Biochemist: The target is a bacterial winged helix-turn-helix transcriptional regulator, and the binder is an antibody Fv. Every structure and every outcome we discuss is a computer prediction; no assay stands behind any of them. H: and L: mark the binder's heavy and light chains, residues without a prefix are the target's, and numbering runs sequentially along each chain.
Target: MVQTTINKRFDAHLGVHGISFSEFIIMFHLSIAPQQKLRRIDLAGRVGLTASGITRLLAPMEKIGLIEKETNQRDARVSLVRLSNTGTKILGEASLTLEHAATSILQNADNESLEALHRLLNNLGATIE
Starting binder: VH: QVQLQESGAEVMKPGASVKISCKATGYNFRWYWIEWMKQRPGGGLEYIGEILGLYGRTYYNEKFKGKATFTADTSSNTAYMQLSSLTSEDSAVYYCARLDTPLAYWGQGTTLTVSS VL: DIELTQSPATLSVTPGDSVSLSCRASQSVGKKLHWYQQKSHEPPRLLIKYASELVSGIPSRFSGSGSGTDFTLSINSVETEDFGMYFCGQDAGLPPTFGGGTKLEIK

Predicted starting complex, target first:
């Protein structure tokens, strides 16, 4: 319940940027990869989604220009997904929004909200060190 | 406006180390990779690697592992490249560039001359 | 690594001539091939992105074509300011790589 509540609050805050929390997480994982690129299957693994799940999320993101596909004609699993210039800009702006949202959660926090926030921060920072 | 300012030209002796800086202005430094390239006289560019201002994540071209070391200082919006164990083959112009698709924002270049 | 081979190495022309510069990739890069101009003691300047998209502020005498492995930069009616080095670069693969360059010089 606390995780679901925190996700709903982050989705609501990210709406001004035209993205969902799931889209933010995809963009974050792309941003910390070299050249801001990952194979589709590797991206799915990092965000904890199936191949069909990642494909479903990536399609609208590509249409609004947040990512670019670098498709191999014969095998979509090895195709690269890249964060676009627009995607990097939106990610930076959205990160500030999430920082403000996280601060609001801490000011109103109960133990369940704090644990959910800790898990969010670990997800965003898990690959740093 | 995005600007990358590199440190000045260096003349070094073989075996020494040198640290080249790349100061970024006009954008949110922490969210963009800085790429480093080497260009020998009359030659093309070689990708050395890149560093992300956020968390100091690095990636090195295999050819430059052990030669180049990247650091970043987010308080000064500056990326650094250290080149170690210099030889005459390290004499080149070194560029930093902010990662874009494609690259559009380049530093002015740092000329390194390694001579005995 | 994806190798980019540029030809010719040097192209000597008179202002007003039209020229074509070639870049060949060792494997397909799709449209992720970009063209740069570099004058002495200057960083590269982006001319053409994604094989054929002219960058804002670049004269329309420059154009690009190609896809996959074979790419061409064309300059229609070379001007004196166009002399210098021209490089292709790709960011389809990792690492990104560049061609060895074509020197455009006055005849």
């Amino acid at each position: 319940m606390v995780q679901t509540t925190i996700n709903k609050r982050f989705d609501a805050h990210l709406g001004v940027h035209g993205i969902s929390f799931s889209e933010f997480i995809i963009m974050f994982h792309l941003s910390i990869a070299p050249q801001q690129k990952l194979r589709r299957i590797d991206l799915a693994g990092r965000v904890g989604l199936t191949a069909s799940g990642i494909t479903r999320l990536l399609a609208p993101m590509e249409k609004i220009g947040l990512i670019e596909k670098e498709t191999n004609q014969r095998d979509a699993r090895v195709s690269l997904v890249r964060l676009s210039n627009t995607g990097t800009k939106i990610l930076g702006e959205a990160s500030l929004t999430l920082e403000h949202a996280a601060t609001s959660i801490l000011q109103n926090a109960d133990n369940e909200s704090l644990e959910a926030l800790h898990r969010l921060l670990n997800n965003l920072g898990a690959t740093i060190e | 406006q995005v600007q990358l300012q590199e440190s000045g030209a260096e003349v070094m002796k073989p075996g020494a180390s040198v640290k080249i800086s790349c100061k970024a202005t006009g954008y949110n430094f922490r969210w963009y990779w800085i790429e480093w390239m080497k260009q020998r006289p009359g030659g093309g560019l070689e990708y050395i690697g890149e560093i992300l201002g956020l968390y100091g994540r690095t990636y090195y071209n295999e050819k430059f592992k052990g030669k180049a070391t990247f650091t970043a200082d987010t308080s000064s919006n500056t990326a650094y490249m250290q080149l170690s164990s210099l030889t005459s083959e390290d004499s080149a112009v070194y560029y930093c560039a902010r990662l874009d698709t494609p690259l559009a924002y380049w530093g002015q270049g740092t000329t390194l001359t390694v001579s005995s | 690594d994806i190798e980019l081979t540029q030809s010719p190495a040097t192209l000597s022309v008179t202002p007003g001539d039209s020229v074509s510069l070639s870049c060949r990739a060792s494997q397909s890069v799709g449209k992720k091939l970009h063209w740069y101009q570099q004058k002495s003691h200057e960083p590269p300047r982006l001319l053409i992105k994604y094989a054929s998209e002219l960058v804002s502020g670049i004269p329309s005498r420059f154009s690009g074509s190609g896809s996959g492995t074979d790419f061409t930069l064309s300059i229609n009616s070379v001007e004196t300011e166009d002399f210098g080095m021209y490089f292709c670069g790709q960011d389809a693969g990792l690492p990104p790589t560049f061609g060895g360059g074509t020197k455009l010089e006055i005849k």

Biochemist: The first step combines H:glutamate 50 to glutamine, H:tyrosine 55 to isoleucine and H:aspartate 100 to tyrosine. Harmful or helpful?

Structural biologist: Harmful, by a wide margin, the model predicts, so the start remains the best design so far. There, H:Glu50 hydrogen-bonds to Gln35, H:Tyr55 packs on Phe28 and Ile128, and H:Asp100 in CDR-H3 lies against Asn85. The variant yields no trustworthy pose, so its new contacts can't be read. Perhaps tyrosine is too bulky for position 100.

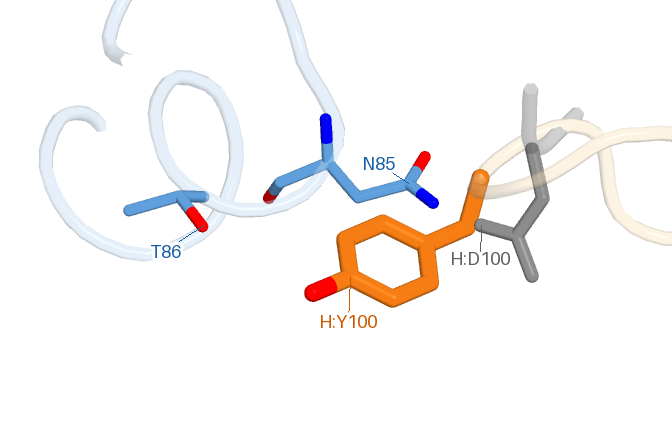
H:aspartate 100 to tyrosine near target residues Asn85 and Thr86, laid onto the earlier design's pose, with the old side chain gray, the new one orange and the target blue. Only one of the repeated predictions is pictured each time, with dashes for its possible hydrogen bonds; the text counts only contacts that most of the models share.

Biochemist: Do H:tyrosine 32 to lysine, H:tyrosine 59 to histidine and L:alanine 92 to glycine together improve complementarity?

Structural biologist: No, predicted binding worsens greatly, and the start still leads. H:Tyr32 packs on Thr88, H:Tyr59 packs on Pro34, and L:Ala92 makes a backbone hydrogen bond to Lys37. What replaces these contacts is unclear, as the model isn't confident in the new complex. Lysine may suit position 32 poorly because it swaps an aromatic ring for a flexible charged chain.

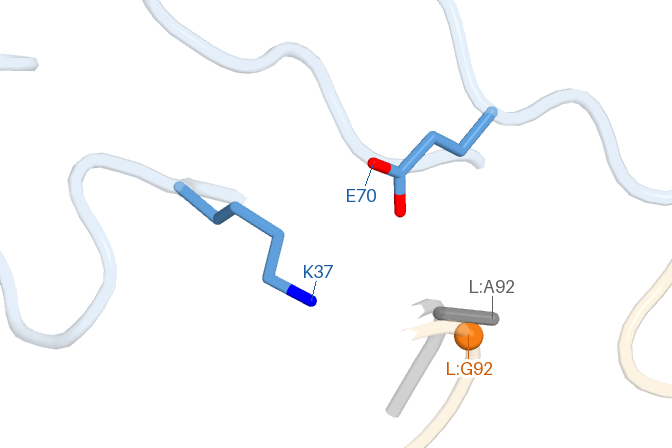
L:alanine 92 to glycine near target residues Lys37 and Glu70, laid onto the earlier design's pose.

Biochemist: Does the variant with H:leucine 52 to phenylalanine and H:threonine 101 to aspartate bind more or less avidly than the best design so far?

Structural biologist: Far less avidly, according to the prediction, so nothing is carried forward. H:Leu52 in CDR-H2 packs on Ile32; H:Thr101 in CDR-H3 packs on Arg82 and hydrogen-bonds to Asn85. The variant's interface can't be modelled reliably. Phenylalanine's extra size may crowd the spot beside Ile32, though two mutations share the blame.

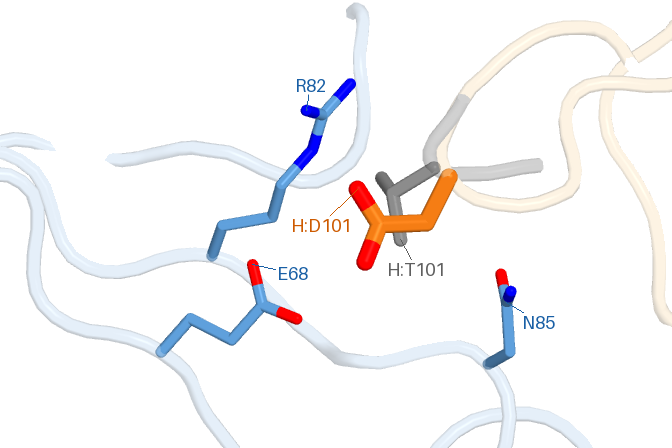
H:threonine 101 to aspartate near target residues Glu68, Arg82 and Asn85, laid onto the earlier design's pose.

Biochemist: What happens with H:tyrosine 32 to arginine, H:leucine 52 to phenylalanine, H:tyrosine 55 to threonine and H:aspartate 100 to glutamate?

Structural biologist: Binding likely goes down, and steeply; the start stays in front. The contacts at stake are H:Tyr32 on Thr88, H:Leu52 on Ile32, H:Tyr55 on Phe28 and Ile128, and H:Asp100 on Asn85. None can be traced dependably in the variant. Arginine, like lysine before it, puts a charge where an aromatic ring packed, which may contribute.

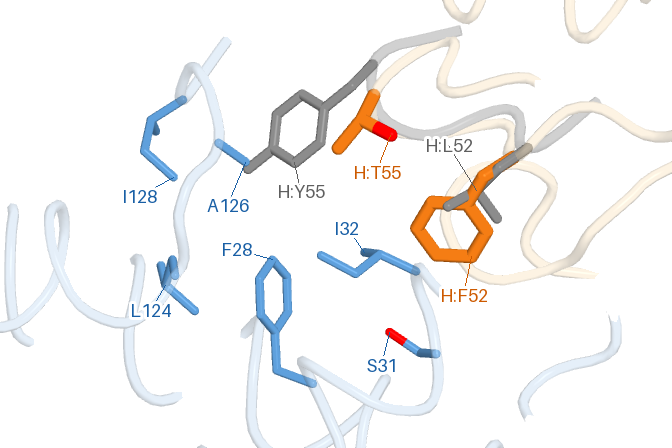
H:tyrosine 55 to threonine and H:leucine 52 to phenylalanine near target residues Phe28, Ile32 and Ile128.

Biochemist: How do H:glutamate 35 to aspartate, H:tyrosine 55 to arginine, H:arginine 57 to glutamine and L:lysine 32 to arginine affect affinity?

Structural biologist: Predicted affinity increases, and all four mutations carry forward in the new best design so far. H:Asp35 keeps the hydrogen bond to Gln35. H:Arg55 gives up the packing on Phe28 and Ile128 for a marginal contact with Gly125. L:Arg32 in CDR-L1 holds its salt bridge with Glu68 but not the one with Glu70, and sits near Arg82. H:Gln57 loses a hydrogen bond to the backbone of Ile32, but also the positive charge that sat close to Arg46. Relief of that repulsion may help, though the gain belongs to the set.

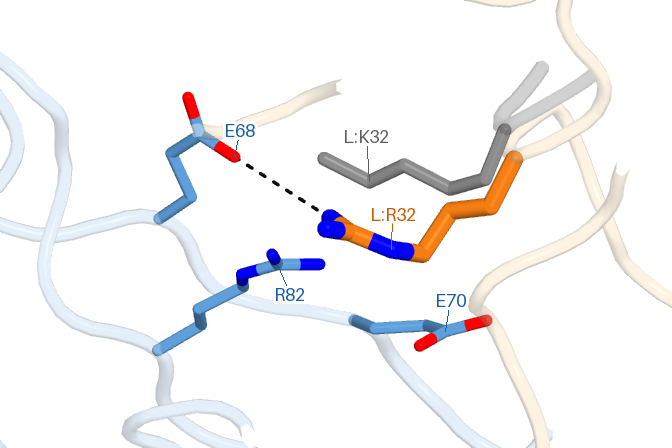
L:lysine 32 to arginine near target residues Glu68, Glu70 and Arg82.

Biochemist: With H:tryptophan 33 to arginine and L:leucine 94 to alanine, is the variant a weaker or stronger partner?

Structural biologist: Much weaker, it appears from the prediction, so both are dropped. H:Trp33 in CDR-H1 packs across Ile32, Ala33, Pro34 and Gln36 and hydrogen-bonds to the backbone of Ser31. L:Leu94 makes only slight contact with Pro34 and Gln35. The variant's pose is too uncertain to interpret, but a charged arginine probably can't replace tryptophan's broad aromatic surface.

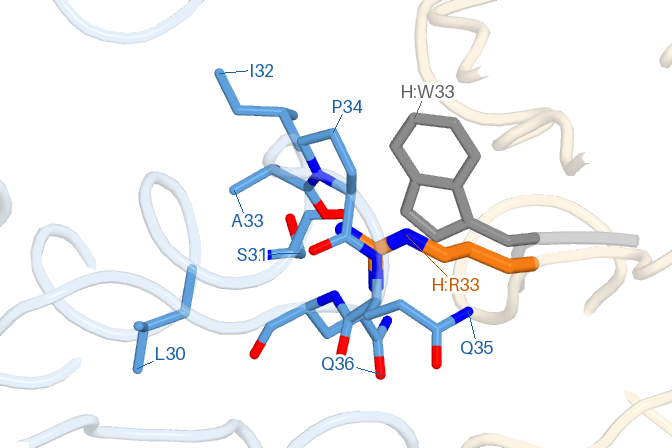
H:tryptophan 33 to arginine near target residues Ile32, Ala33, Pro34 and Gln36, laid onto the earlier design's pose.

Biochemist: Are H:aspartate 100 to serine and L:glycine 93 to tyrosine harmful or helpful?

Structural biologist: Strongly harmful, in the model's estimate; the best design so far is unchanged. In it, H:Asp100 makes a backbone hydrogen bond to Arg82 and packs on Asn85, while L:Gly93 in CDR-L3 just grazes Lys37. The new contacts remain unresolved. Tyrosine's bulk may not fit where glycine sat.

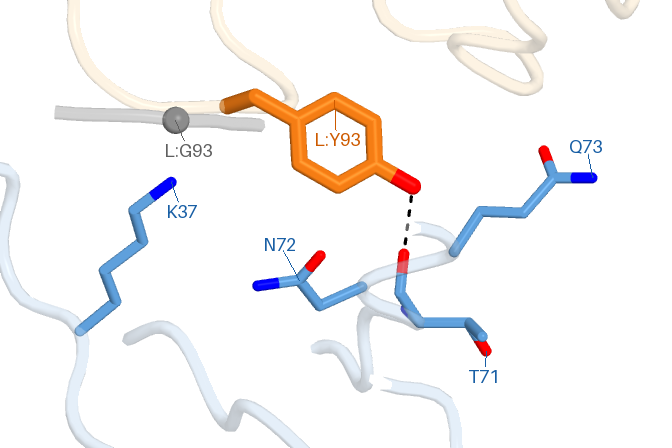
L:glycine 93 to tyrosine near target residues Lys37, Thr71, Asn72 and Gln73.

Biochemist: Do H:leucine 54 to phenylalanine, H:tyrosine 59 to glycine, H:aspartate 100 to glutamine and L:arginine 32 to isoleucine improve complementarity?

Structural biologist: No, binding is predicted to be far worse, and none is kept. Before the change, H:Leu54 packs on Phe28, H:Tyr59 on Pro34 and H:Asp100 on Asn85, while L:Arg32 pairs with Glu68. Afterwards the model offers no placement worth reading. Isoleucine can't form a salt bridge with Glu68, a plausible part of the loss.

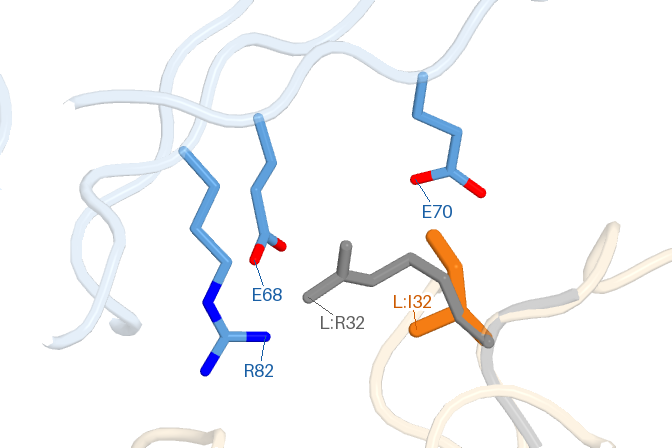
L:arginine 32 to isoleucine near target residues Glu68, Glu70 and Arg82, laid onto the earlier design's pose.

Biochemist: Does the variant with H:glutamine 57 to asparagine and H:threonine 101 to glutamine bind more or less avidly?

Structural biologist: More avidly, the model predicts, and both mutations join the best design so far. H:Asn57 touches Ile32 as lightly as glutamine did. H:Gln101 packs on Arg82 and Asn85 and keeps the backbone hydrogen bond to Asn85, but the side chain's own bond there goes. Elsewhere, H:Trp31 loses a hydrogen bond to Ser95 and L:Tyr50 one to Glu68. These contacts don't explain the gain.

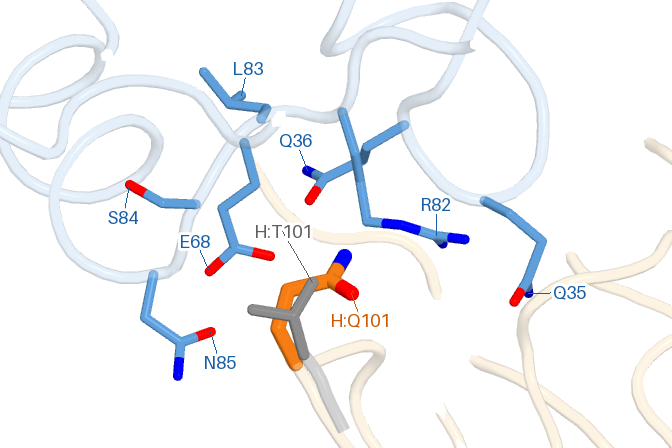
H:threonine 101 to glutamine near target residues Gln35, Gln36, Arg82 and Asn85.

Biochemist: What happens to binding with H:leucine 54 to glutamate and H:leucine 99 to proline?

Structural biologist: It likely goes down, by a lot, so both leucines stay. H:Leu54 lightly touches Phe28, and H:Leu99 packs on Gln35 and Gln36. The variant's contacts can't be assigned with confidence. A charged glutamate is probably a poor neighbor for Phe28's nonpolar ring.

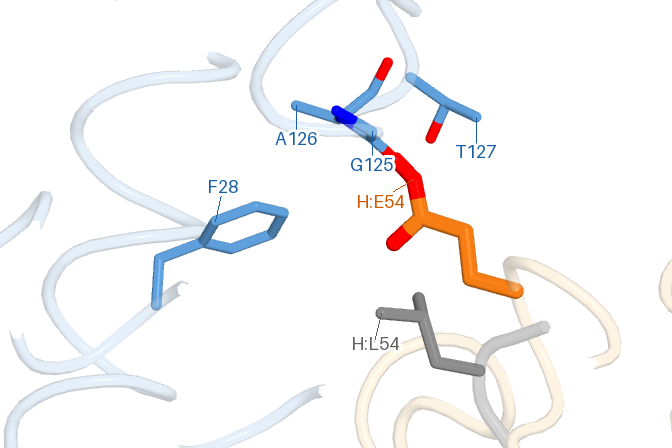
H:leucine 54 to glutamate near target residues Phe28, Gly125, Ala126 and Thr127.

Biochemist: How do H:leucine 52 to aspartate, H:arginine 55 to tyrosine, H:asparagine 57 to valine and H:tyrosine 59 to methionine affect affinity?

Structural biologist: Predicted affinity decreases sharply, and the best design so far holds. H:Leu52 packs on Ile32 and H:Tyr59 on Pro34; H:Arg55 and H:Asn57 make only faint contacts. The model loses its grip on the variant's pose. Aspartate likely sets a charge against nonpolar Ile32, but the other three mutations can't be judged separately.

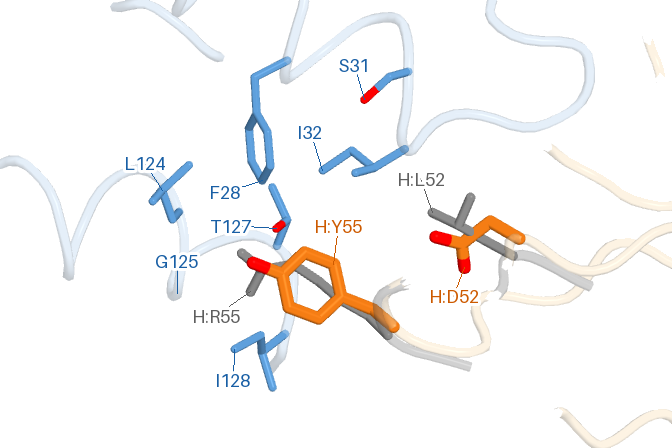
H:arginine 55 to tyrosine and H:leucine 52 to aspartate near target residues Phe28, Ile32 and Leu124, laid onto the earlier design's pose.

Biochemist: With H:arginine 30 to lysine, H:tryptophan 31 to tyrosine, H:glutamine 101 to proline and L:leucine 94 to asparagine, is the variant weaker or stronger?

Structural biologist: Considerably weaker, it appears from the prediction; all four are set aside. H:Arg30 forms a salt bridge with Glu99, H:Trp31 packs on Phe28, Leu91, Gly92 and Ser95, H:Gln101 engages Arg82 and Asn85, and L:Leu94 adds little. Their replacements have no dependable placement. Tyrosine's smaller aromatic surface may cover that patch less well than tryptophan's.

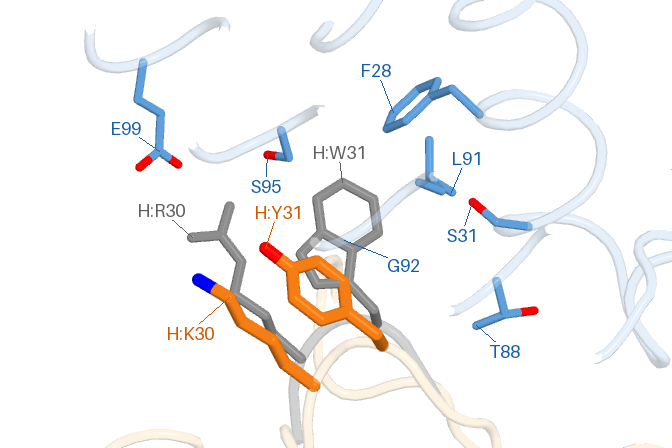
H:tryptophan 31 to tyrosine and H:arginine 30 to lysine near target residues Phe28, Leu91, Ser95 and Glu99, laid onto the earlier design's pose.

Biochemist: Are H:aspartate 35 to serine, H:arginine 55 to tryptophan, H:tyrosine 59 to glycine and H:leucine 99 to proline harmful or helpful?

Structural biologist: Very harmful, by the prediction, so the best design so far stands. H:Asp35 hydrogen-bonds to Gln35, H:Arg55 skims Phe28, Leu124 and Gly125, H:Tyr59 packs on Pro34, and H:Leu99 on Gln35 and Gln36. The new interface is left undefined. Glycine has no side chain to cover Pro34, which may be one cause among several.

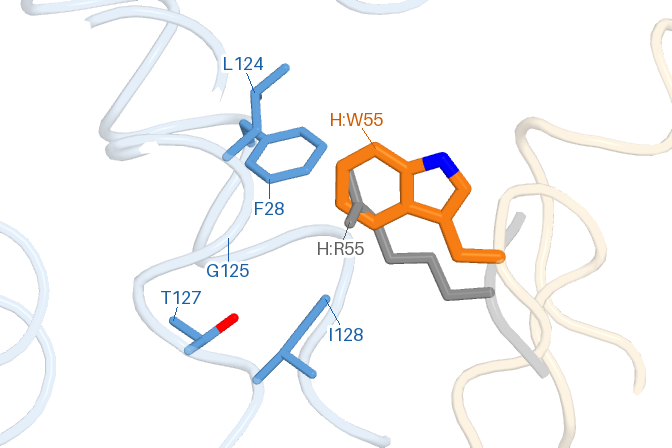
H:arginine 55 to tryptophan near target residues Phe28, Leu124, Gly125 and Ile128.

Biochemist: Do H:arginine 55 to tyrosine, L:tyrosine 50 to lysine and L:glycine 93 to aspartate improve complementarity?

Structural biologist: Yes, binding is predicted to improve, and all three are kept. H:Tyr55 packs on Phe28 and Ala126, where arginine barely made contact. L:Lys50 gains a salt bridge with Glu68, and L:Asp93 one with Arg74. H:Gln101 trades its Asn85 contacts for hydrogen bonds to Gln36 and the backbone of Gln35, while L:Arg32 loses a salt bridge with Glu70. The new pairs of opposite charges plausibly help, though no single mutation is isolated.

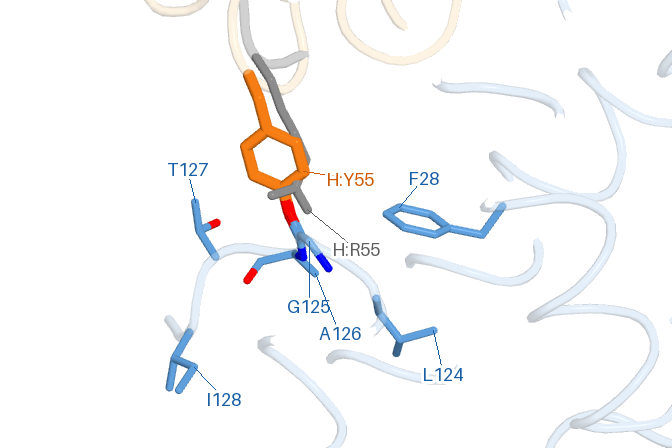
H:arginine 55 to tyrosine near target residues Phe28, Leu124, Ala126 and Ile128.

Biochemist: Which design finishes as the overall best?

Structural biologist: The one from that last step, predicted to bind far better than the start. It differs by H:glutamate 35 to aspartate, H:arginine 57 to asparagine, H:threonine 101 to glutamine, L:lysine 32 to arginine, L:tyrosine 50 to lysine and L:glycine 93 to aspartate; H:55 is tyrosine again.
Final binder: VH: QVQLQESGAEVMKPGASVKISCKATGYNFRWYWIDWMKQRPGGGLEYIGEILGLYGNTYYNEKFKGKATFTADTSSNTAYMQLSSLTSEDSAVYYCARLDQPLAYWGQGTTLTVSS VL: DIELTQSPATLSVTPGDSVSLSCRASQSVGKRLHWYQQKSHEPPRLLIKKASELVSGIPSRFSGSGSGTDFTLSINSVETEDFGMYFCGQDADLPPTFGGGTKLEIK

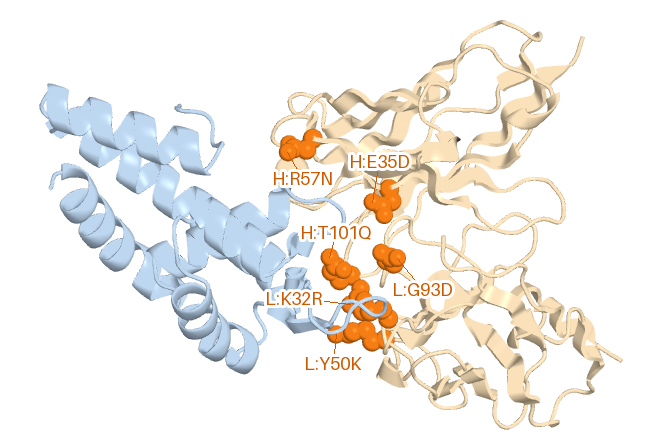
The whole final complex, with the target pale blue, the binder pale orange and the side chains that differ from the start as orange spheres.

Biochemist: So what does this target want from a binder?

Structural biologist: The predictions favor a heavy chain that covers the nonpolar patch around Phe28, Ile32 and Pro34: tryptophan at H:31 and H:33, leucine at H:52 and H:54, tyrosine at H:59. H:55 is less settled, since both arginine and tyrosine appear in improved designs. Around Gln35, they favor acids at H:35 and H:50 and leucine at H:99. H:Arg30 suits Glu99, and H:101 accepts glutamine.

On the light chain, they favor positive charge at L:32 and L:50 facing Glu68, and aspartate at L:93 facing Arg74.

What to avoid, with less certainty because mutations always came in groups: charge at H:32, H:33, H:52 or H:54, proline at H:99 or H:101, loss of the ring at H:59, loss of positive charge at L:32, and bulk at L:93. Every replacement of H:Asp100 also sits in a failed group, so keeping it is the cautious choice.